Student: The target is a POTRA domain-containing protein from Pseudomonadota, possibly just one domain of it. The site is mostly β-strand, with some adjoining loops.

Target sequence: TRAATLALTFDSGPTFTIGALDVSGVRRYPEKIVHDVNPLAAGEIYDAKRITELQRQLQNTPYYASVAIDVADDVARPLDSPIHVKVSEYPYNSVRGGIGYATDTGPHIQGSYTYLDTFGAAWPLSVSGRIDQIQQYGQVQLSMPPGPRAWTNSILASYT

Starting minibinder, 88 residues: SRGTVFLEILQDSDGEFKPRIYLGEDEDGNPVGPPLAADPASSLVEALEKLLELVEEFEDFLEELVGEEIVELFKEILEEAIEYYKNQ

Predicted structure:
């Protein structure tokens, strides 16, 4: 009983745990991609580094121009705190074209085309080419969307 | 070596043309780094005009990278492209 008077009770404030992932701003690409890329588990103890990792993983995909993540930090309700993810999506198609100069290789022309929804399934496809005084270079790359499945790596064909 | 300058127009499916200047390239020659960018334009001609203005705005800096002759060539190419597409 006198060991009980040494009460080793510590109060470091409430421990926050992660609740549901609430996604907004999805119109073009499957919302499933956001959930599949999410490294967090429900009930996980809140850690700012883990939120940063979620943002980094979303930003590493080709689909989102911006990612904002907000976590409710109500100290009165620290368990199952919702995570709000808001995305801004890139359009399906983009075309780039231009001219340039590099002191090592001289003048060049290059362009590319990107389509982010191949097969209607958010498979990124890119086609690019460059011509300079030394070489001509072309590339076609088709990738699978990211997810909990093992990544099927990109198929890449190039010509020089 | 002194540097790299790449002038680009991006069009995506929102239909706007986005002028950009990249100042670096990776080992494969792809543009890298944050670009100098102008506001989007609703037509190719307007985008080319904005790209020319962007080149003129940063002219001294671009000349440090690739030289005065190359920057003048870029301006001439842009002016000819603008004239060509105005007459389409």
């Amino acid at each position: 009983t006198r060991a009980a008077t040494l009460a080793l009770t510590f109060d470091s404030g409430p421990t926050f745990t992660i609740g549901a992932l609430d996604v907004s701003g999805v119109r073009r690409y499957p919302e499933k991609i956001v959930h599949d890329v999410n490294p967090l588990a429900a009930g996980e103890i809140y850690d700012a580094k883990r939120i940063t990792e979620l943002q980094r993983q979303l930003q590493n995909t080709p689909y989102y121009a911006s990612v904002a993540i907000d976590v409710a930090d109500d100290v009165a309700r620290p368990l199952d705190s919702p995570i709000h993810v808001k995305v801004s999506e890139y359009p399906y198609n983009s075309v780039r074209g231009g001219i340039g100069y590099a002191t090592d290789t001289g003048p060049h022309i290059q362009g590319s085309y990107t389509y982010l929804d191949t097969f209607g399934a958010a498979w990124p496809l890119s086609v690019s080419g460059r011509i300079d005084q030394i070489q001509q270079y072309g590339q076609v790359q088709l990738s699978m969307p990211p997810g909990p499945r093992a990544w099927t790596n990109s198929i890449l064909a190039s010509y020089t | 070596s002194r540097g790299t300058v790449f002038l680009e127009i991006l069009q995506d499916s929102d239909g706007e043309f986005k002028p950009r200047i990249y100042l670096g390239e990776d080992e494969d020659g792809n543009p890298v780094g944050p670009p100098l960018a102008a506001d989007p334009a609703s037509s190719l001609v307007e985008a080319l005009e904005k790209l020319l203005e962007l080149v003129e705005e940063f002219e001294d800096f671009l000349e440090e990278l690739v030289g005065e002759e190359i920057v003048e060539l870029f301006k001439e190419i842009l002016e000819e492209a603008i004239e060509y597409y105005k007459n389409q």

How do they meet?

Tutor: The binder's first strand pairs with the target's stretch from N93 to T103 through backbone hydrogen bonds, while its helices cover target I99 and Y101. All structures and outcomes here are computed predictions, with nothing measured in a lab.

Student: Each round mutates the running best, initially this binder. What does P31→A + L65→A do?

Tutor: Computed binding holds steady, so the start stays. The binder's loop P31 rests against target Q110, which alanine only grazes. Helix position 65 brushes target T103 either way. Neither side chain seems essential.

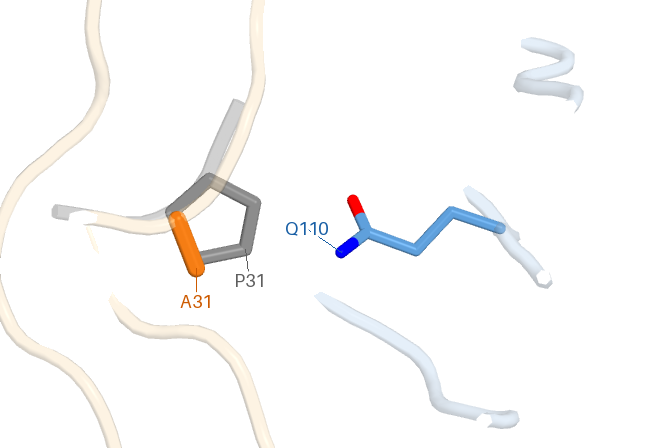
P31→A beside target Q110, with the old side chain gray, the new one orange and target residues blue. These views use one predicted model apiece and draw its polar contacts as dashes; only those that persist from model to model count as bonds in the text.

Student: And R2→P + L10→E?

Tutor: There is no real change in computed binding, and neither is kept. On the binder's strand, E10 retains leucine's contacts with target S94 and R96 and adds a salt bridge to R96. Loop position 2 stays marginal. Binder F6 loses some packing, which may offset the new bridge.

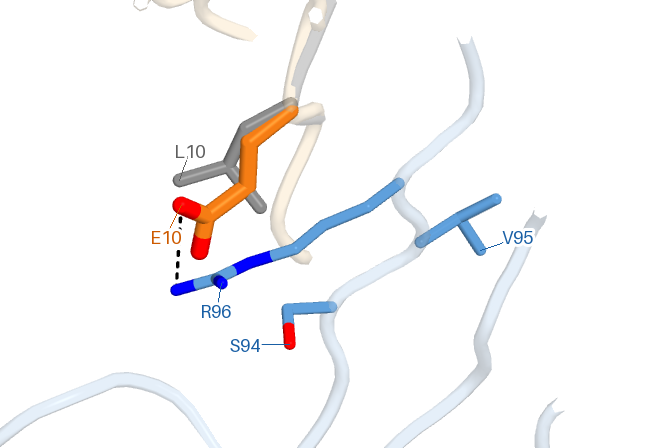
L10→E with target S94, V95 and R96.

Student: What about I9→E + F74→V?

Tutor: Computed binding goes down sharply, leaving no reliable model of the complex. Binder I9 pairs its backbone with target G97, and helix residue F74 covers target I99 and G100. A charge in the strand or a smaller helix side chain could disrupt packing, but these aren't separated.

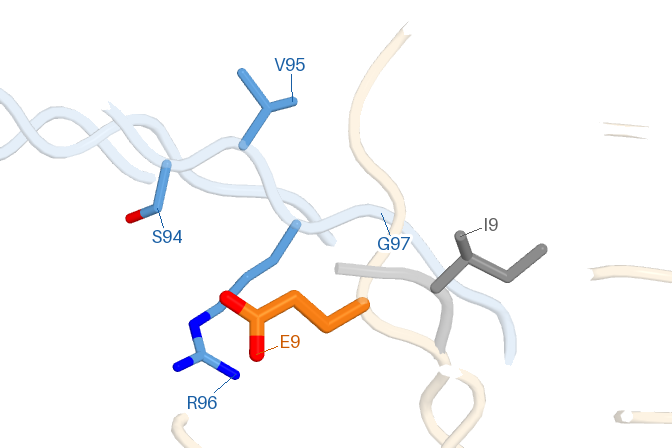
I9→E, laid onto the earlier design's pose, with target S94 through G97.

Student: F6→Y + E8→Y?

Tutor: Again computed binding goes far down, and the binder cannot be placed with confidence. Its F6 lies across target G98, I99, G100, H108 and Q110, while its E8 forms a salt bridge with target R96. The tyrosines remove that charge and add bulk, and either might hurt.

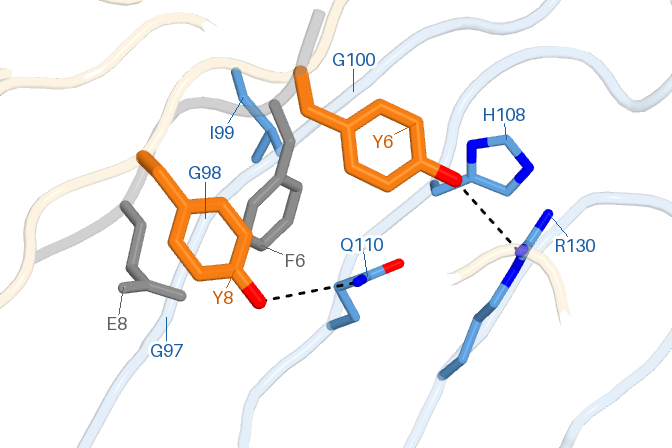
F6→Y + E8→Y with target G97 through G100, H108, Q110 and R130.

Student: How do F6→W + E8→F fare?

Tutor: Computed binding goes down steeply, with no dependable pose. Glycines leave room for a ring to lie against the target's strand, but tryptophan may be too large. Phenylalanine also cannot form a salt bridge with target R96.

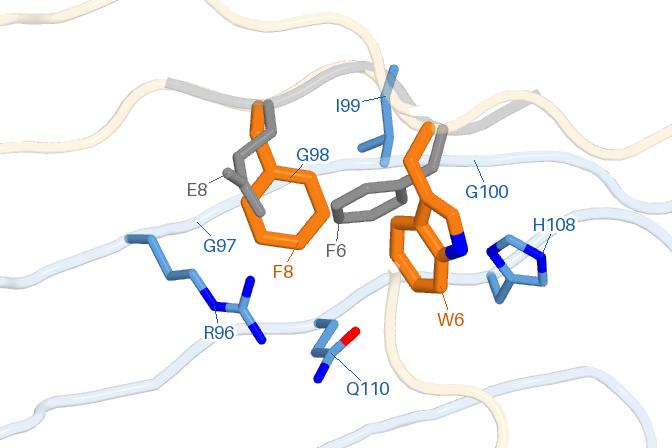
F6→W + E8→F with target R96 through G100, H108 and Q110.

Student: And L7→I + E8→F?

Tutor: This sends computed binding far down too, with the placement uncertain. Binder L7 contacts target I99 through both backbone and side chain, and isoleucine branches differently. All three variants with an aromatic at binder position 8 fare badly, implicating that swap, though it never appears alone.

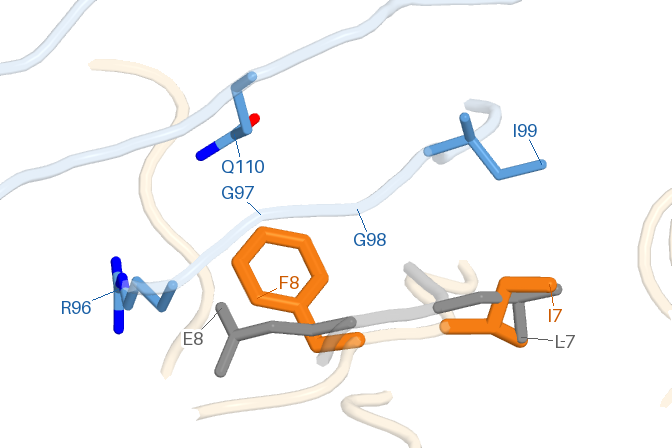
L7→I + E8→F with target R96 through I99 and Q110.

Student: What happens with F6→L + S13→R?

Tutor: Computed binding goes down, so the start remains the running best. Binder L6 still reaches target G98, I99 and Q110, but not G100 or H108. Binder loop residue S13 hydrogen-bonds to the backbones of target Y92 and N93; arginine loses those bonds and merely skims target P91.

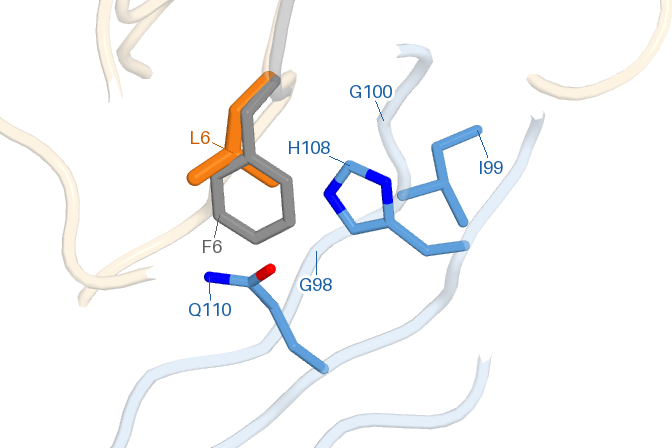
F6→L with target G98 through G100, H108 and Q110.

Student: And R2→P + F6→L?

Tutor: Computed binding stays about level, and the pair is dropped. Binder L6 makes the same reduced contacts, and P2, like arginine, only brushes target T103. Leucine therefore looks tolerable, suggesting that S13→R caused the previous decline.

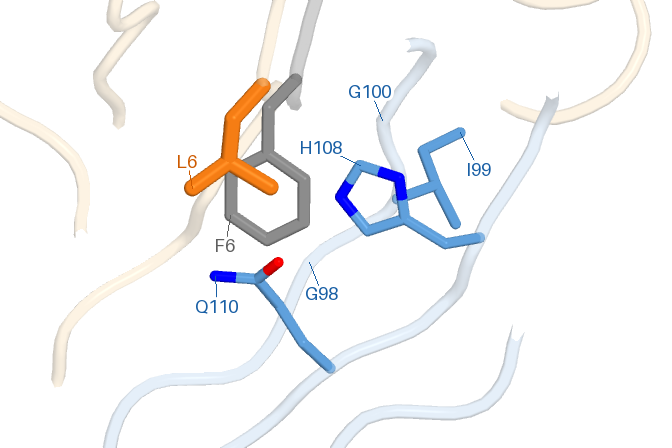
F6→L with target G98 through G100, H108 and Q110.

Student: What does G3→N + T4→V bring?

Tutor: Computed binding goes up, making this the running best. Binder loop position 3 keeps its hydrogen bonds to target T103, and strand position 4 still sits against target A102. Valine may suit that nonpolar neighbor, and binder R2 now reaches target D104. The contacts don't clearly explain the gain or credit either mutation.

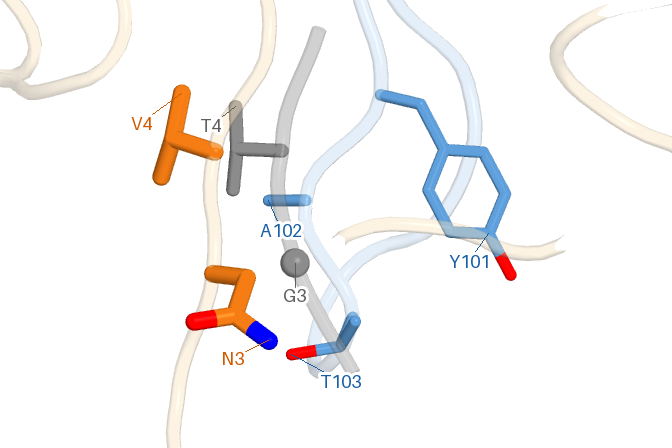
G3→N + T4→V with target Y101, A102 and T103.

Student: On that background, E25→M + I77→A?

Tutor: It leaves computed binding much the same and isn't kept. Binder loop position 25 trades a salt bridge with target R130 for contact with target H108. Shortening helix residue I77 nearly removes its contact with target I99. Both original contacts seem dispensable, unless methionine compensates.

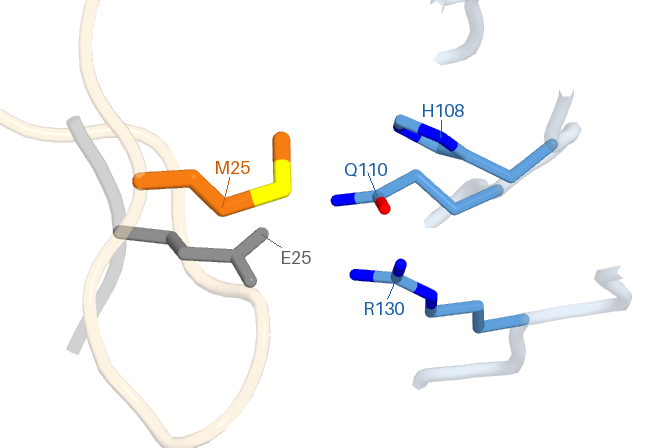
E25→M with target H108, Q110 and R130.

Student: V5→F + I70→M?

Tutor: Down goes computed binding, and the running best stands. Binder F5 keeps its backbone pairing with target Y101 and adds side-chain contact, while helix residue M70 touches Y101 as isoleucine does. However, binder F6 loses contact with target G98 and I99, so crowding may displace the strand.

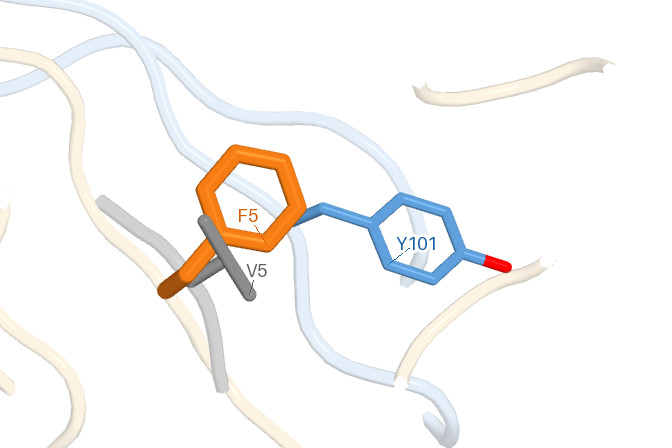
V5→F beside target Y101.

Student: How about L7→N + D14→E?

Tutor: Computed binding hardly moves, so neither carries forward. Binder N7 preserves the strand pairing but swaps greasy contact with target I99 for another hydrogen bond to its backbone. In the binder's loop, the longer E14 forms a salt bridge with target R28 and settles against P91. Gains and losses may cancel.

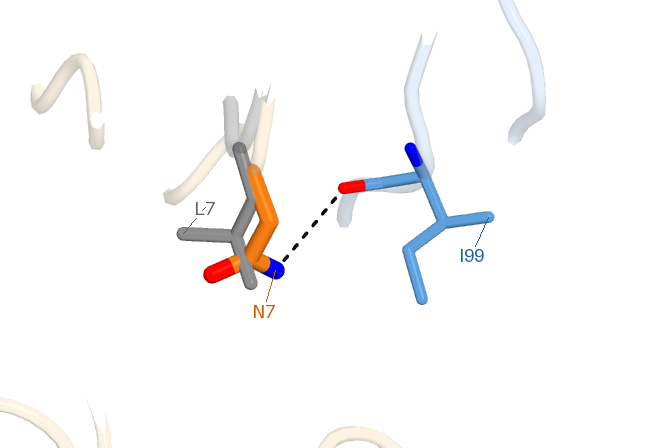
L7→N beside target I99.

Student: And N3→A + F74→K?

Tutor: Computed binding is essentially unchanged, as is the running best. Binder A3 retains the bonds to target T103, which use the binder's backbone. Binder K74 gives up target Y101, but still lies along I99 and G100 and hydrogen-bonds to G100's backbone. Its long carbon chain may substitute for the ring.

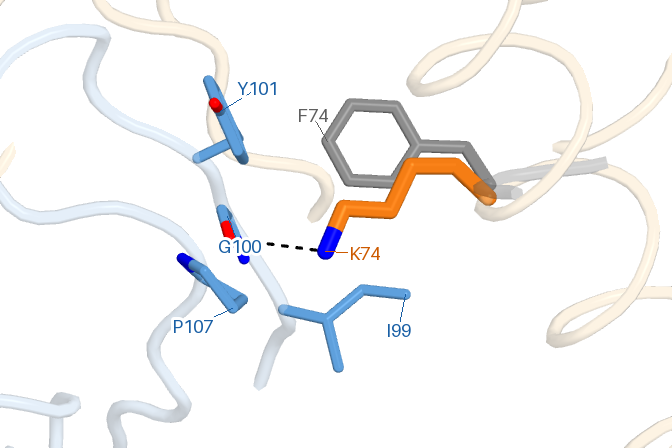
F74→K with target I99, G100, Y101 and P107.

Student: What about L10→E + Q11→H?

Tutor: Computed binding goes up, and both join the running best. Where binder L10 simply touches target R96, glutamate adds a salt bridge and a hydrogen bond to target S94. Binder H11 keeps the backbone pairing with target V95, and binder D14 now bridges to target R28. The acid plausibly suits this positive patch, but L10→E brings no gain alongside R2→P, so histidine or the background may matter.

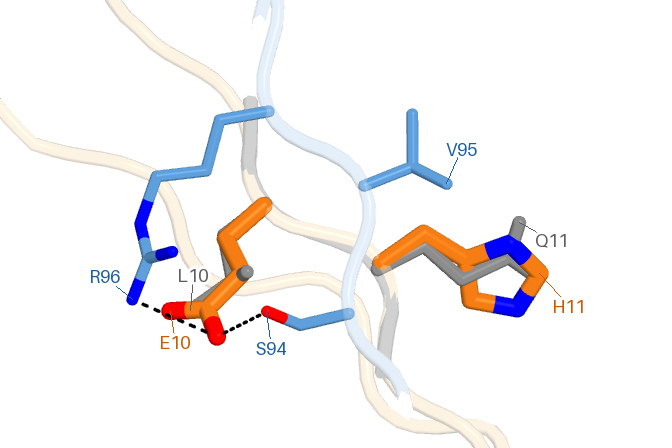
L10→E + Q11→H with target S94, V95 and R96.

Student: From there, E10→S + I77→T?

Tutor: The pair takes computed binding down and is discarded. Binder S10 still touches target R96 but loses the salt bridge and the bond to target S94. Binder T77 maintains contact with target I99. Since alanine at 77 appears tolerable, losing the glutamate is the likelier cause.

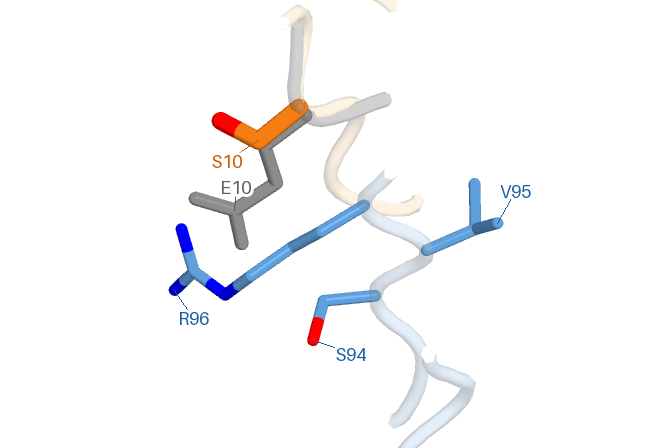
E10→S with target S94, V95 and R96.

Student: Which design comes out best overall?

Tutor: The one carrying G3→N + T4→V + L10→E + Q11→H. Its computed binding is far above the start's, with a confidently predicted interface.

Final sequence: SRNVVFLEIEHDSDGEFKPRIYLGEDEDGNPVGPPLAADPASSLVEALEKLLELVEEFEDFLEELVGEEIVELFKEILEEAIEYYKNQ

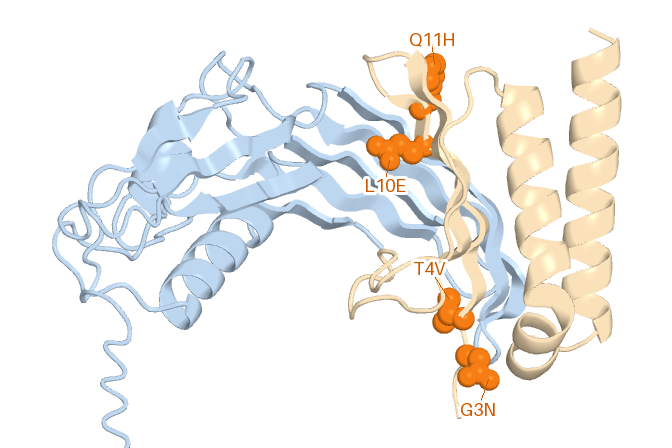
The final complex, with the target pale blue, the binder pale orange and side chains that differ from the start as orange spheres.

Student: So what does this target want from a binder?

Tutor: The predictions favor continuous backbone pairing, from binder positions 3, 5, 7, 9, 11 and 13 to target T103, Y101, I99, G97, V95 and N93. They favor glutamates at binder 8 and 10 around target R96, phenylalanine or leucine at 6 over target G98, and serine at 13. Binder V4, against target A102, and H11 each belong to an improving pair. Hydrophobic helix residues cover target I99 and Y101, with some latitude at binder 74 and 77.

They disfavor aromatics at binder 8, arginine at 13 and serine at 10, along with the pairs I9→E + F74→V and V5→F + I70→M. Because mutations come in pairs, each single-position preference remains an inference.